The binder covered a mixed surface of the bacterial damage-inducible protein DinB: helices bearing aromatic side chains and histidines, neighbouring strands, and loops with an exposed tryptophan and several aspartates. It was a 63-residue minibinder with three helices. All structures and effects on binding were predicted by computer, not measured.

Target sequence: MHTPEGLRDLHAPTHRKLAELIAHCGALDPESLNRVLEGFGDGTVRLQLHHAVTAERYWVGVIHGKSRDAEDEAEHPDIASLEALRAQVFAVTDGYLAGVSAAELNTPRPMTTWDGKSHDLAPAHVVLRTVTHIYHHMGQVAAMCRLLGHPVTQGVNYPIVG

Starting binder sequence: MSKEVEKIIDQANILNFKGDPEKAGVTPDQVEQKARDKVKELEENGGDPEEIKMLKMALKYLF

Structure prediction before any mutation:
């Protein structure tokens, strides 16, 4: 069982860390931001950041029964546009968590995914997937920044003090 | 949609929704790489735009 308040406390500091990481990447010139690094599925820092943000947007959309087209990375070519997208996605997810009942949050129900298939999912698990997925990709971005000679100066973990 | 593309998408769904990757017979890295390779093949050969779209959506939302 998860509480809306507990998930907000997980989600908001995670987005603070993601925003800090996006800002850190602002020091990369456009060539470095878009340099393909081998061994990463999304092979550039820009694509990784776009992916982390748009995956949350998509999965929260699934909770609301929305159909979404694929996101176009070209619409977010720079760090400023990625941060603007992050803030928009944060507000939608945080607004959901602020208004959802604990009963809805924890009750599995049919949800339709991008391919038209139905899965029984609890909204709490969808939110947990999106937050943990952000850390999965922030770890990759931190490694990519190190390879580019611009290592992160702050941790990318959930802050121990909140 | 081709049987190969359907299999890649089915494997991605099994890994995310069915809970036992060992029963799927593939790892997440293997499925992701198959999907990326297939997108490249289809784009290079003028393949079905709907298959390309489906694979790109799986890559975006399941990985």
């Amino acid at each position: 069982m998860h509480t809306p308040e507990g998930l907000r406390d997980l989600h908001a500091p995670t987005h603070r860390k993601l925003a800090e990481l996006i800002a850190h990447c602002g020091a990369l010139d456009p060539e470095s931001l878009n340099r393909v690094l081998e061994g990463f599925g999304d092979g550039t820092v820009r694509l990784q950041l776009h992916h982390a943000v748009t995956a949350e947007r998509y999965w929260v959309g699934v909770i609301h029964g929305k159909s979404r087209d694929a996101e176009d990375e070209a619409e977010h070519p720079d760090i400023a546009s990625l941060e603007a997208l992050r803030a928009q996605v944060f507000a939608v997810t945080d607004g959901y968590l602020a208004g959802v009942s604990a009963a809805e949050l924890n009750t599995p129900r049919p949800m339709t995914t991008w391919d038209g298939k139905s899965h029984d999912l609890a909204p709490a698990h969808v939110v947990l997937r999106t937050v943990t997925h952000i850390y999965h990709h922030m770890g990759q971005v931190a490694a990519m920044c190190r390879l580019l000679g611009h290592p992160v100066t702050q941790g990318v973990n959930y802050p121990i003090v909140g | 949609m081709s049987k190969e593309v359907e299999k890649i998408i089915d494997q991605a769904n099994i890994l995310n929704f069915k809970g036992d990757p060992e029963k799927a017979g593939v790892t997440p890295d293997q499925v992701e790489q198959k999907a990326r390779d297939k997108v490249k093949e289809l784009e290079e050969n003028g393949g079905d735009p709907e298959e390309i779209k489906m694979l790109k959506m799986a890559l975006k939302y399941l990985f």

The starting design was the first baseline. Each mutant was made from the current baseline and replaced it only if predicted affinity increased.

## Mutant 1: L59Y

L59Y, in helix 3, decreased predicted affinity. The leucine had only grazed target H51, and the tyrosine found no steady partner. Elsewhere, binder R36 lost its salt bridge to target D42, so the effect may have been indirect.

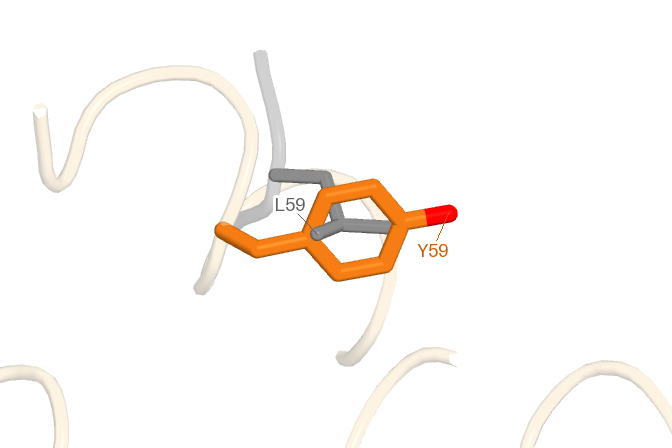
Binder mutation L59Y, with the old side chain gray and the new one orange; target residues, blue in other close-ups, are too distant to appear. The close-ups each come from a single predicted structure, whose polar contacts are dashed; the discussion ignores those that don't recur across predictions.

## Mutant 2: D10Q, N13Y, L59S

Combining D10Q and N13Y in helix 1 with L59S lowered predicted affinity. Q10 gave up the salt bridge to target K117, Y13 traded a hydrogen bond with target D115 for contact with target H119, and S59 had no steady contact. The individual costs could not be separated.

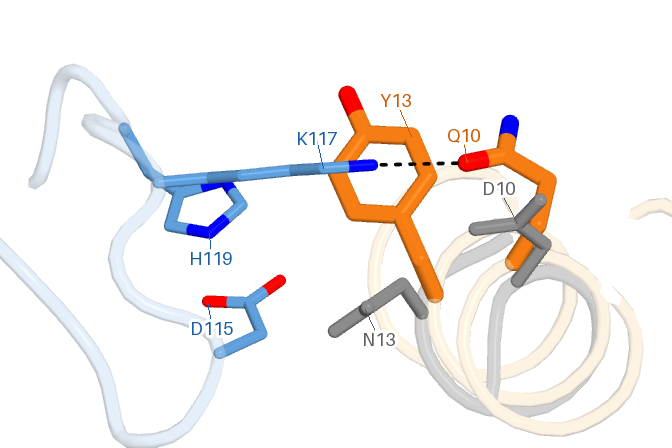
N13Y and D10Q beside target D115, K117 and H119.

## Mutant 3: Y61Q

With Y61Q in helix 3, predicted affinity decreased. Glutamine still touched target Y58 and W114 but lost the hydrogen bond to the backbone of target D69. A flexible polar side chain probably fitted these aromatic neighbours less well than a ring.

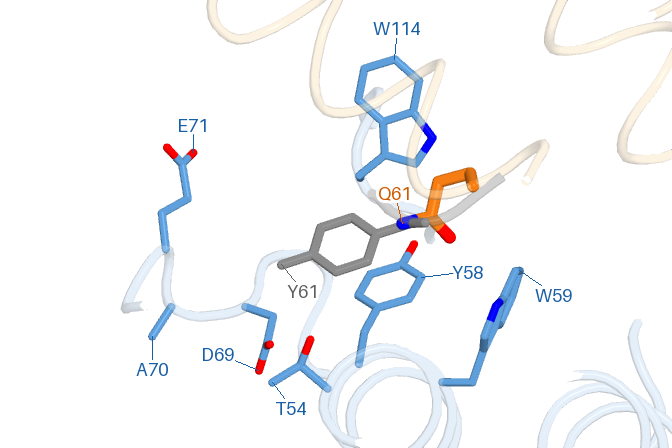
Y61Q among target Y58, W59, D69 and W114.

## Mutant 4: K60L, L62V

K60L and L62V, in helix 3, left predicted affinity about the same and were not kept. L60 exchanged a hydrogen bond to target H50 for contact with target A70. The shorter V62 lost target W59, stayed against target W114 and gained a backbone hydrogen bond to target R129. These changes may have balanced.

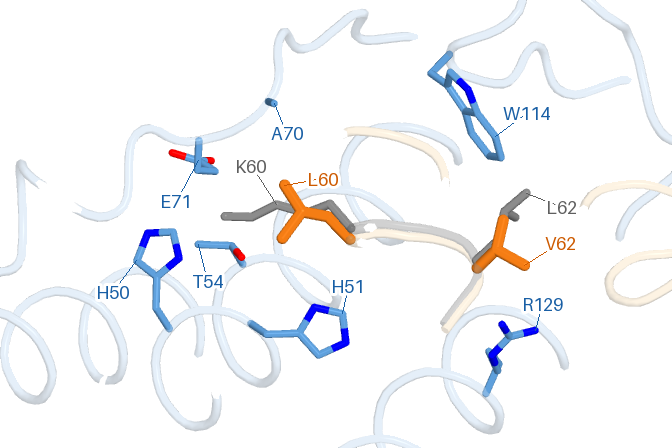
K60L and L62V with target H50, H51, A70, W114 and R129.

## Mutant 5: F17Q

F17Q, in helix 1, reduced predicted affinity. The phenylalanine had rested against target W59, H119 and L121, whereas glutamine only brushed H119. This patch appeared to need a large nonpolar side chain to cover it.

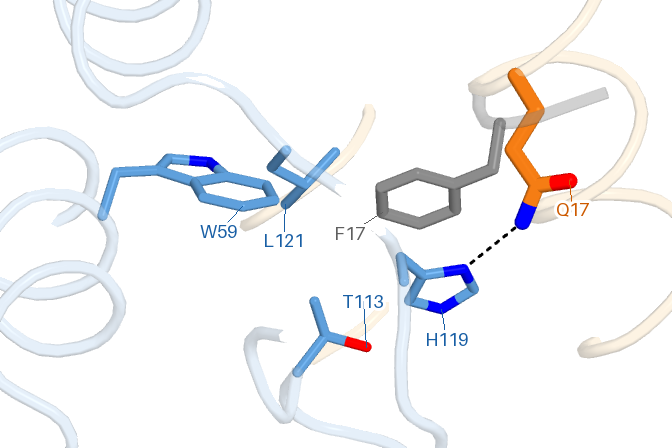
F17Q facing target W59, T113, H119 and L121.

## Mutant 6: D10L, N13Y

Pairing D10L with N13Y made no appreciable difference to predicted affinity. The salt bridge to target K117 disappeared and Y13 lay against target H119, as in mutant 2. That similarity suggests L59S contributed to the earlier decrease, although position 10 also differed.

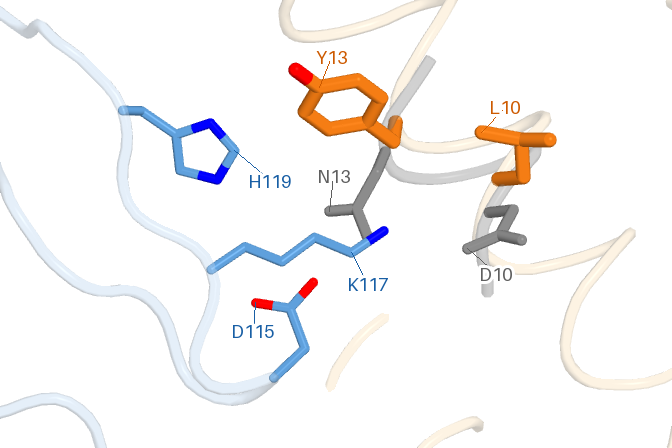
N13Y and D10L near target D115, K117 and H119.

## Mutant 7: D10Y, E32L, L59R

D10Y, E32L and L59R together decreased predicted affinity. None of the new side chains, one on each helix, engaged the target steadily. The salt bridges from binder D10 to target K117 and from binder R36 to target D42 were both lost, a plausible cost.

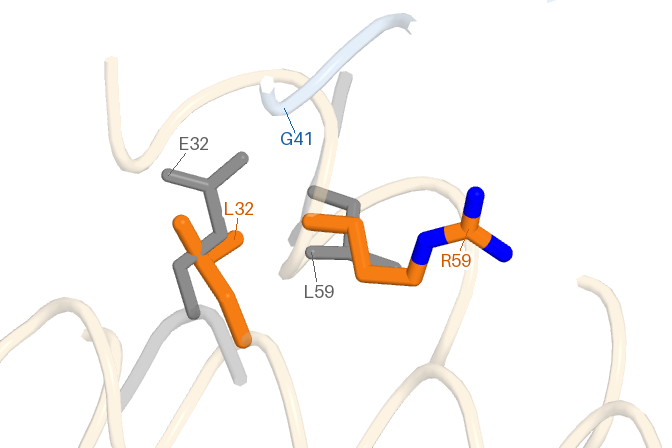
L59R and E32L, shown with target G41.

## Mutant 8: I14E, V31A, M57K

After I14E, V31A and M57K, predicted affinity was essentially unchanged. Binder positions 14 and 31 had no steady target contact before or after. In helix 3, lysine preserved the methionine's contact with target W114, presumably through its long hydrocarbon stem.

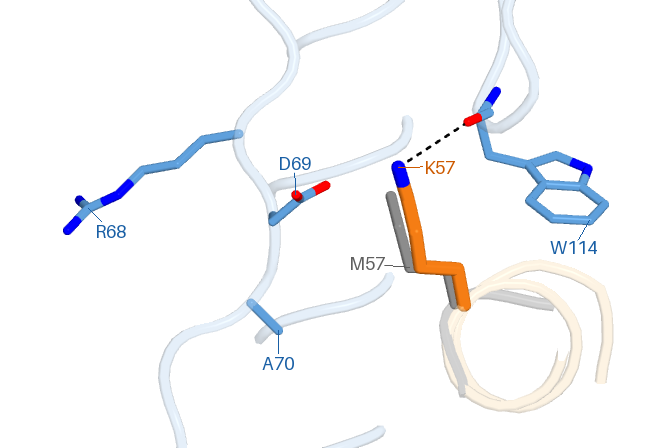
M57K beside target R68, D69, A70 and W114.

## Mutant 9: F17W, R36K, A58L

The mutant carrying F17W, R36K and A58L had lower predicted affinity. W17 added contact with target T113 and a hydrogen bond to target H119, and L58 remained against target W114. However, K36 in helix 2 lost the salt bridge to target D42, and binder D10 lost its bridge too. Those losses, or the extra bulk, may have outweighed the gains.

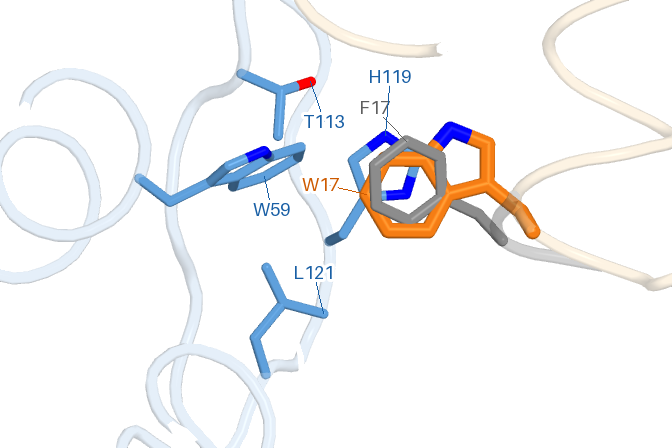
F17W against target W59, T113, H119 and L121.

## Mutant 10: N13E, A58F, F63H

N13E, A58F and F63H brought a decrease in predicted affinity. E13 paired with target K117 but put negative charge beside target D115. F58 scarcely reached target W114, from which binder I9 and M54 also withdrew. The terminal H63 bonded to target D42 but lost the backbone hydrogen bonds to target H133 and H137. Any of these could have contributed.

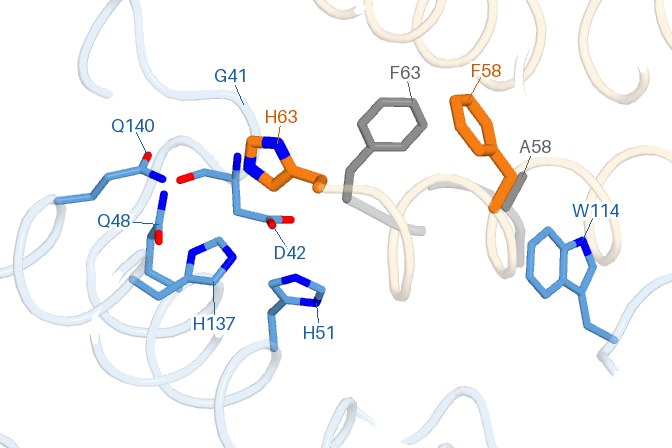
F63H and A58F with target D42, H51, W114 and H137.

## Mutant 11: N16F, Y61F

N16F with Y61F increased predicted affinity, and both entered the baseline. In helix 1, F16 replaced a hydrogen bond to target R129 with packing against target W59 and R129. F61, lacking the hydroxyl, no longer bonded to the backbone of target D69 but lay against target Y58, D69 and W114. Better nonpolar burial at either site could explain the gain.

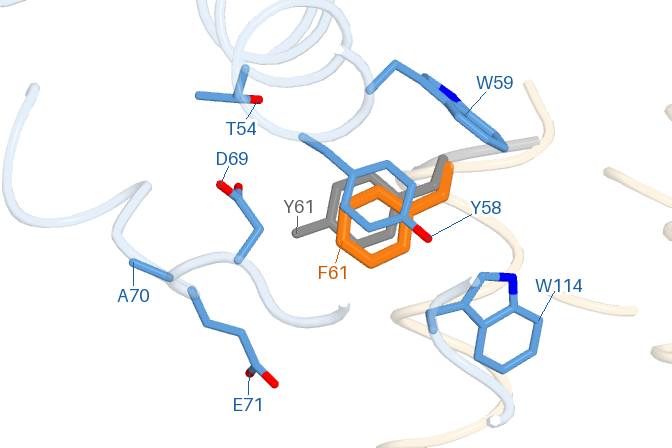
Y61F among target Y58, W59, D69 and W114.

## Mutant 12: N13D, K53N, K60L

With N13D, K53N and K60L, predicted affinity fell. D13, like E13 earlier, bridged to target K117 while sitting near the like-charged target D115. N53 hydrogen-bonded to target D69 and A70, and L60 swapped a salt bridge with target D69 for contact with target H51, A55 and Y58. Charge repulsion was one possible cause.

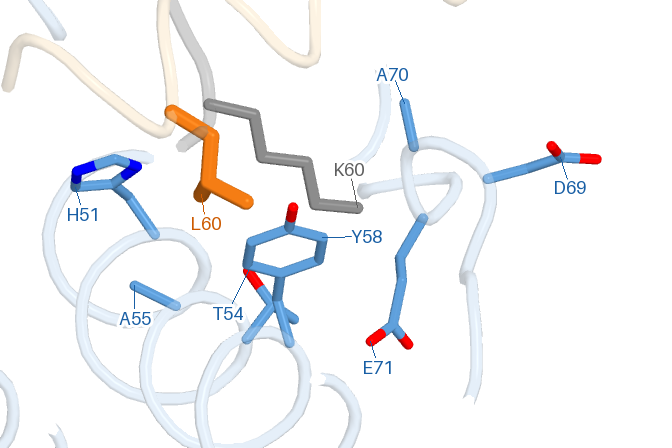
K60L near target H51, A55, Y58 and D69.

## Mutant 13: R36Y, A58I, F63L

R36Y, A58I and F63L lowered predicted affinity. Y36 hydrogen-bonded to target G41 and D42 but could not form a salt bridge, and binder K60 lost its bridge to target D69. I58 and L63 kept their predecessors' contacts, so the missing charge pairs may have mattered.

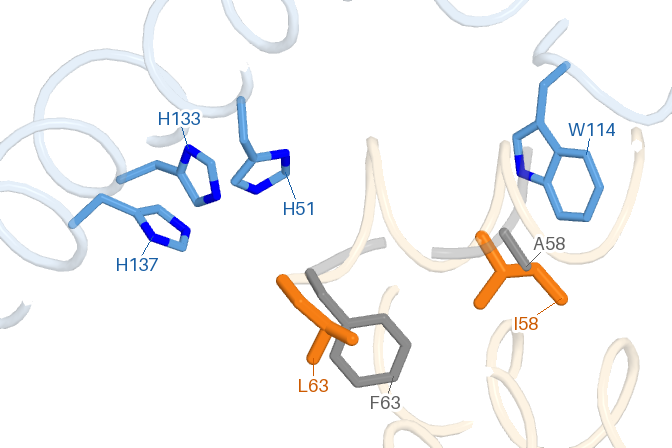
F63L and A58I with target H51, W114, H133 and H137.

## Mutant 14: F16L

F16L alone decreased predicted affinity. Leucine touched target W59 but not target R129. Phenylalanine and asparagine had each engaged that arginine, by packing or hydrogen bonding, suggesting that this was the useful role of binder position 16.

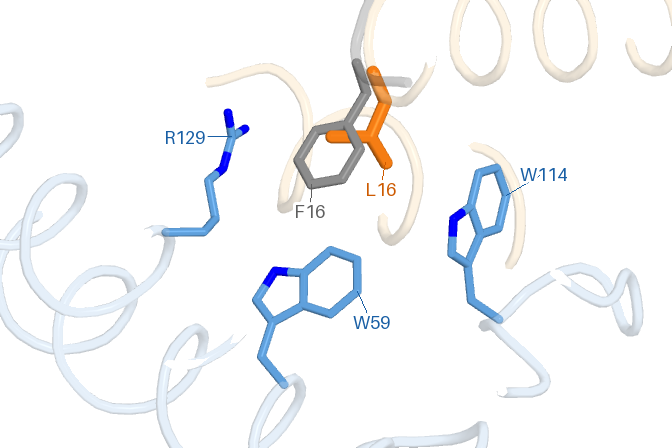
F16L beside target W59, W114 and R129.

## Mutant 15: M57N

M57N raised predicted affinity and joined the baseline. Asparagine kept contact with target W114 while adding hydrogen bonds to target D69 and the backbone of target A70. Binder K53 also moved from the like-charged target R68 to pair with target D69, in place of binder K60. The short amide seemed to secure this loop as methionine and lysine had not.

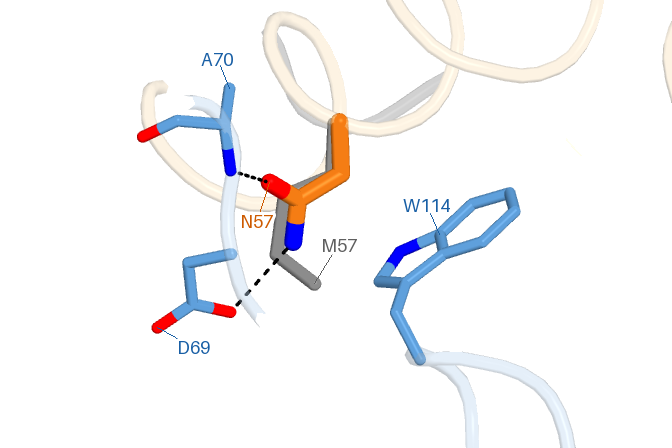
M57N with target D69, A70 and W114.

## Mutant 16: F16N, V26L, F61Y

F16N, V26L and F61Y reduced predicted affinity. N16 gave up target W59 and again hydrogen-bonded to target R129, while L26, in a loop, had no steady partner. Y61 actually gained contacts, including hydrogen bonds to the backbone of target D69 and A70, so contacts alone did not clearly explain the decrease.

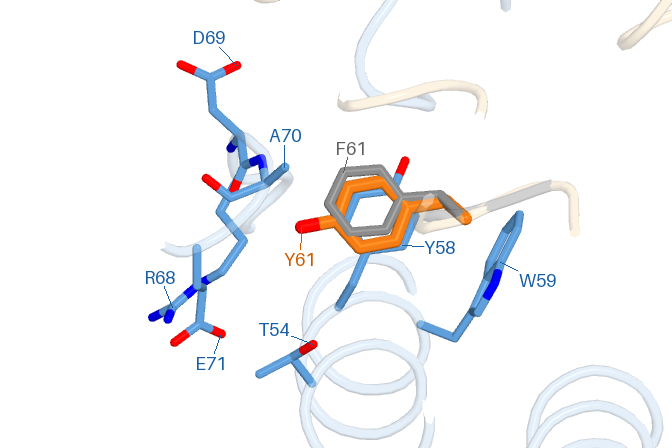
F61Y among target Y58, W59, D69 and A70.

## Mutant 17: K7E, F16N, K18S

Under K7E, F16N and K18S, predicted affinity held roughly steady, and the baseline stayed. Binder positions 7 and 18 made no lasting contact, and N16 bonded to target R129. Asparagine thus appeared tolerated, which hints that position 61 mattered more in mutants 11 and 16.

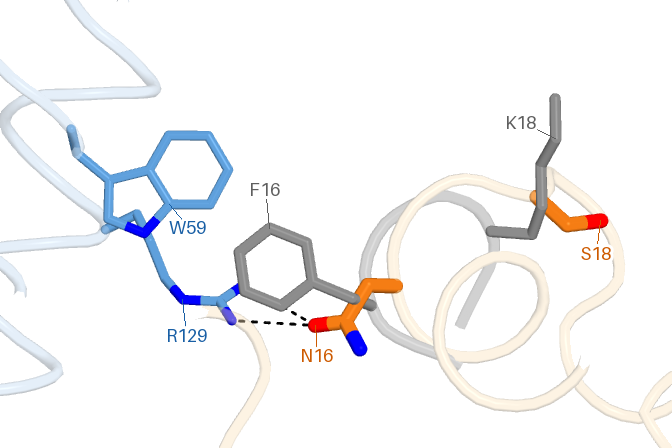
F16N and K18S, shown with target W59 and R129.

## Mutant 18: N13K, F16N, P28Y

N13K, F16N and P28Y increased predicted affinity, and all three were carried forward. K13 formed a salt bridge with target D115, hydrogen-bonded to target T113 and H119, and lay along target W114. N16 engaged target R129, while Y28 in helix 2 had no steady contact. Although not isolated, the lysine was the likeliest contributor, complementing a charge that acidic replacements had opposed. The gain came despite binder R36 losing its salt bridge.

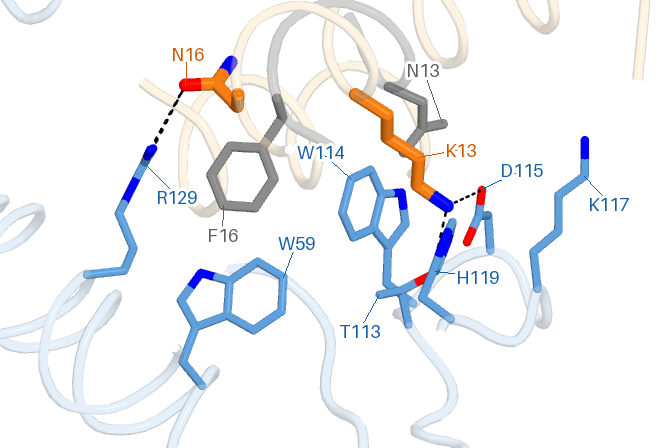
N13K and F16N with target T113, W114, D115, H119 and R129.

## Mutant 19: D10Q, L59D

D10Q plus L59D decreased predicted affinity. Q10 lost the salt bridge to target K117, D59 only skimmed target H51, and binder F61 lost its packing against target W59. Since losing that bridge had been tolerated in mutant 6, L59 may have mattered more, perhaps by supporting the binder's own fold.

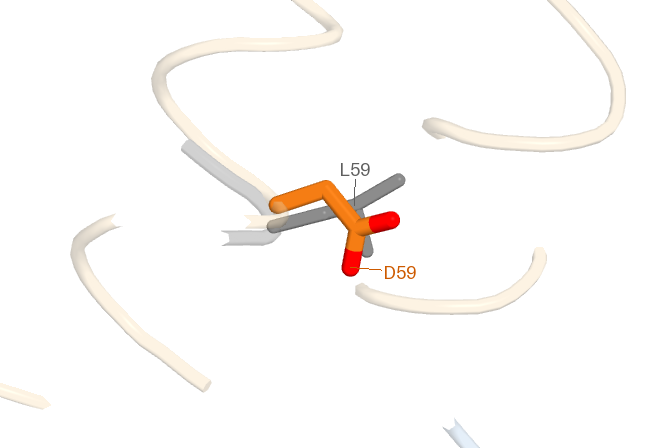
L59D, with no target residue near enough to be drawn.

## The final design and what the target favors

Mutant 18 was the best design, with far higher predicted affinity than the start. It carried N13K, P28Y, M57N and Y61F, position 16 having returned to asparagine.

Final binder sequence: MSKEVEKIIDQAKILNFKGDPEKAGVTYDQVEQKARDKVKELEENGGDPEEIKMLKNALKFLF

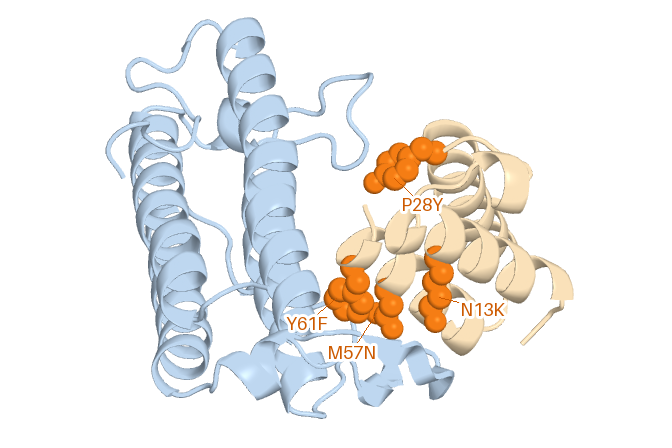
The final complex, with the target pale blue, the binder pale orange and side chains that differ from the start as orange spheres.

The predictions favor a nonpolar centre, with binder F17 covering target W59, H119 and L121, and binder A58, F61 and L62 gathered around target W114. Around it they favor matched polar groups: lysine at binder position 13 for target D115, asparagine at 57 and lysine at 53 for the loop containing target D69, and asparagine or phenylalanine at 16 for target R129. At the edges, binder R36 meets target G41, binder K60 pairs with target D42 and E73, and the backbone of binder F63 bonds to target H133 and H137.

The predictions argue against glutamine at binder position 17 or 61, leucine at 16, and replacing L59 despite its scant target contact. Acidic residues at 13 and bulky ones at 58 also look unfavorable, though these appeared only alongside other mutations.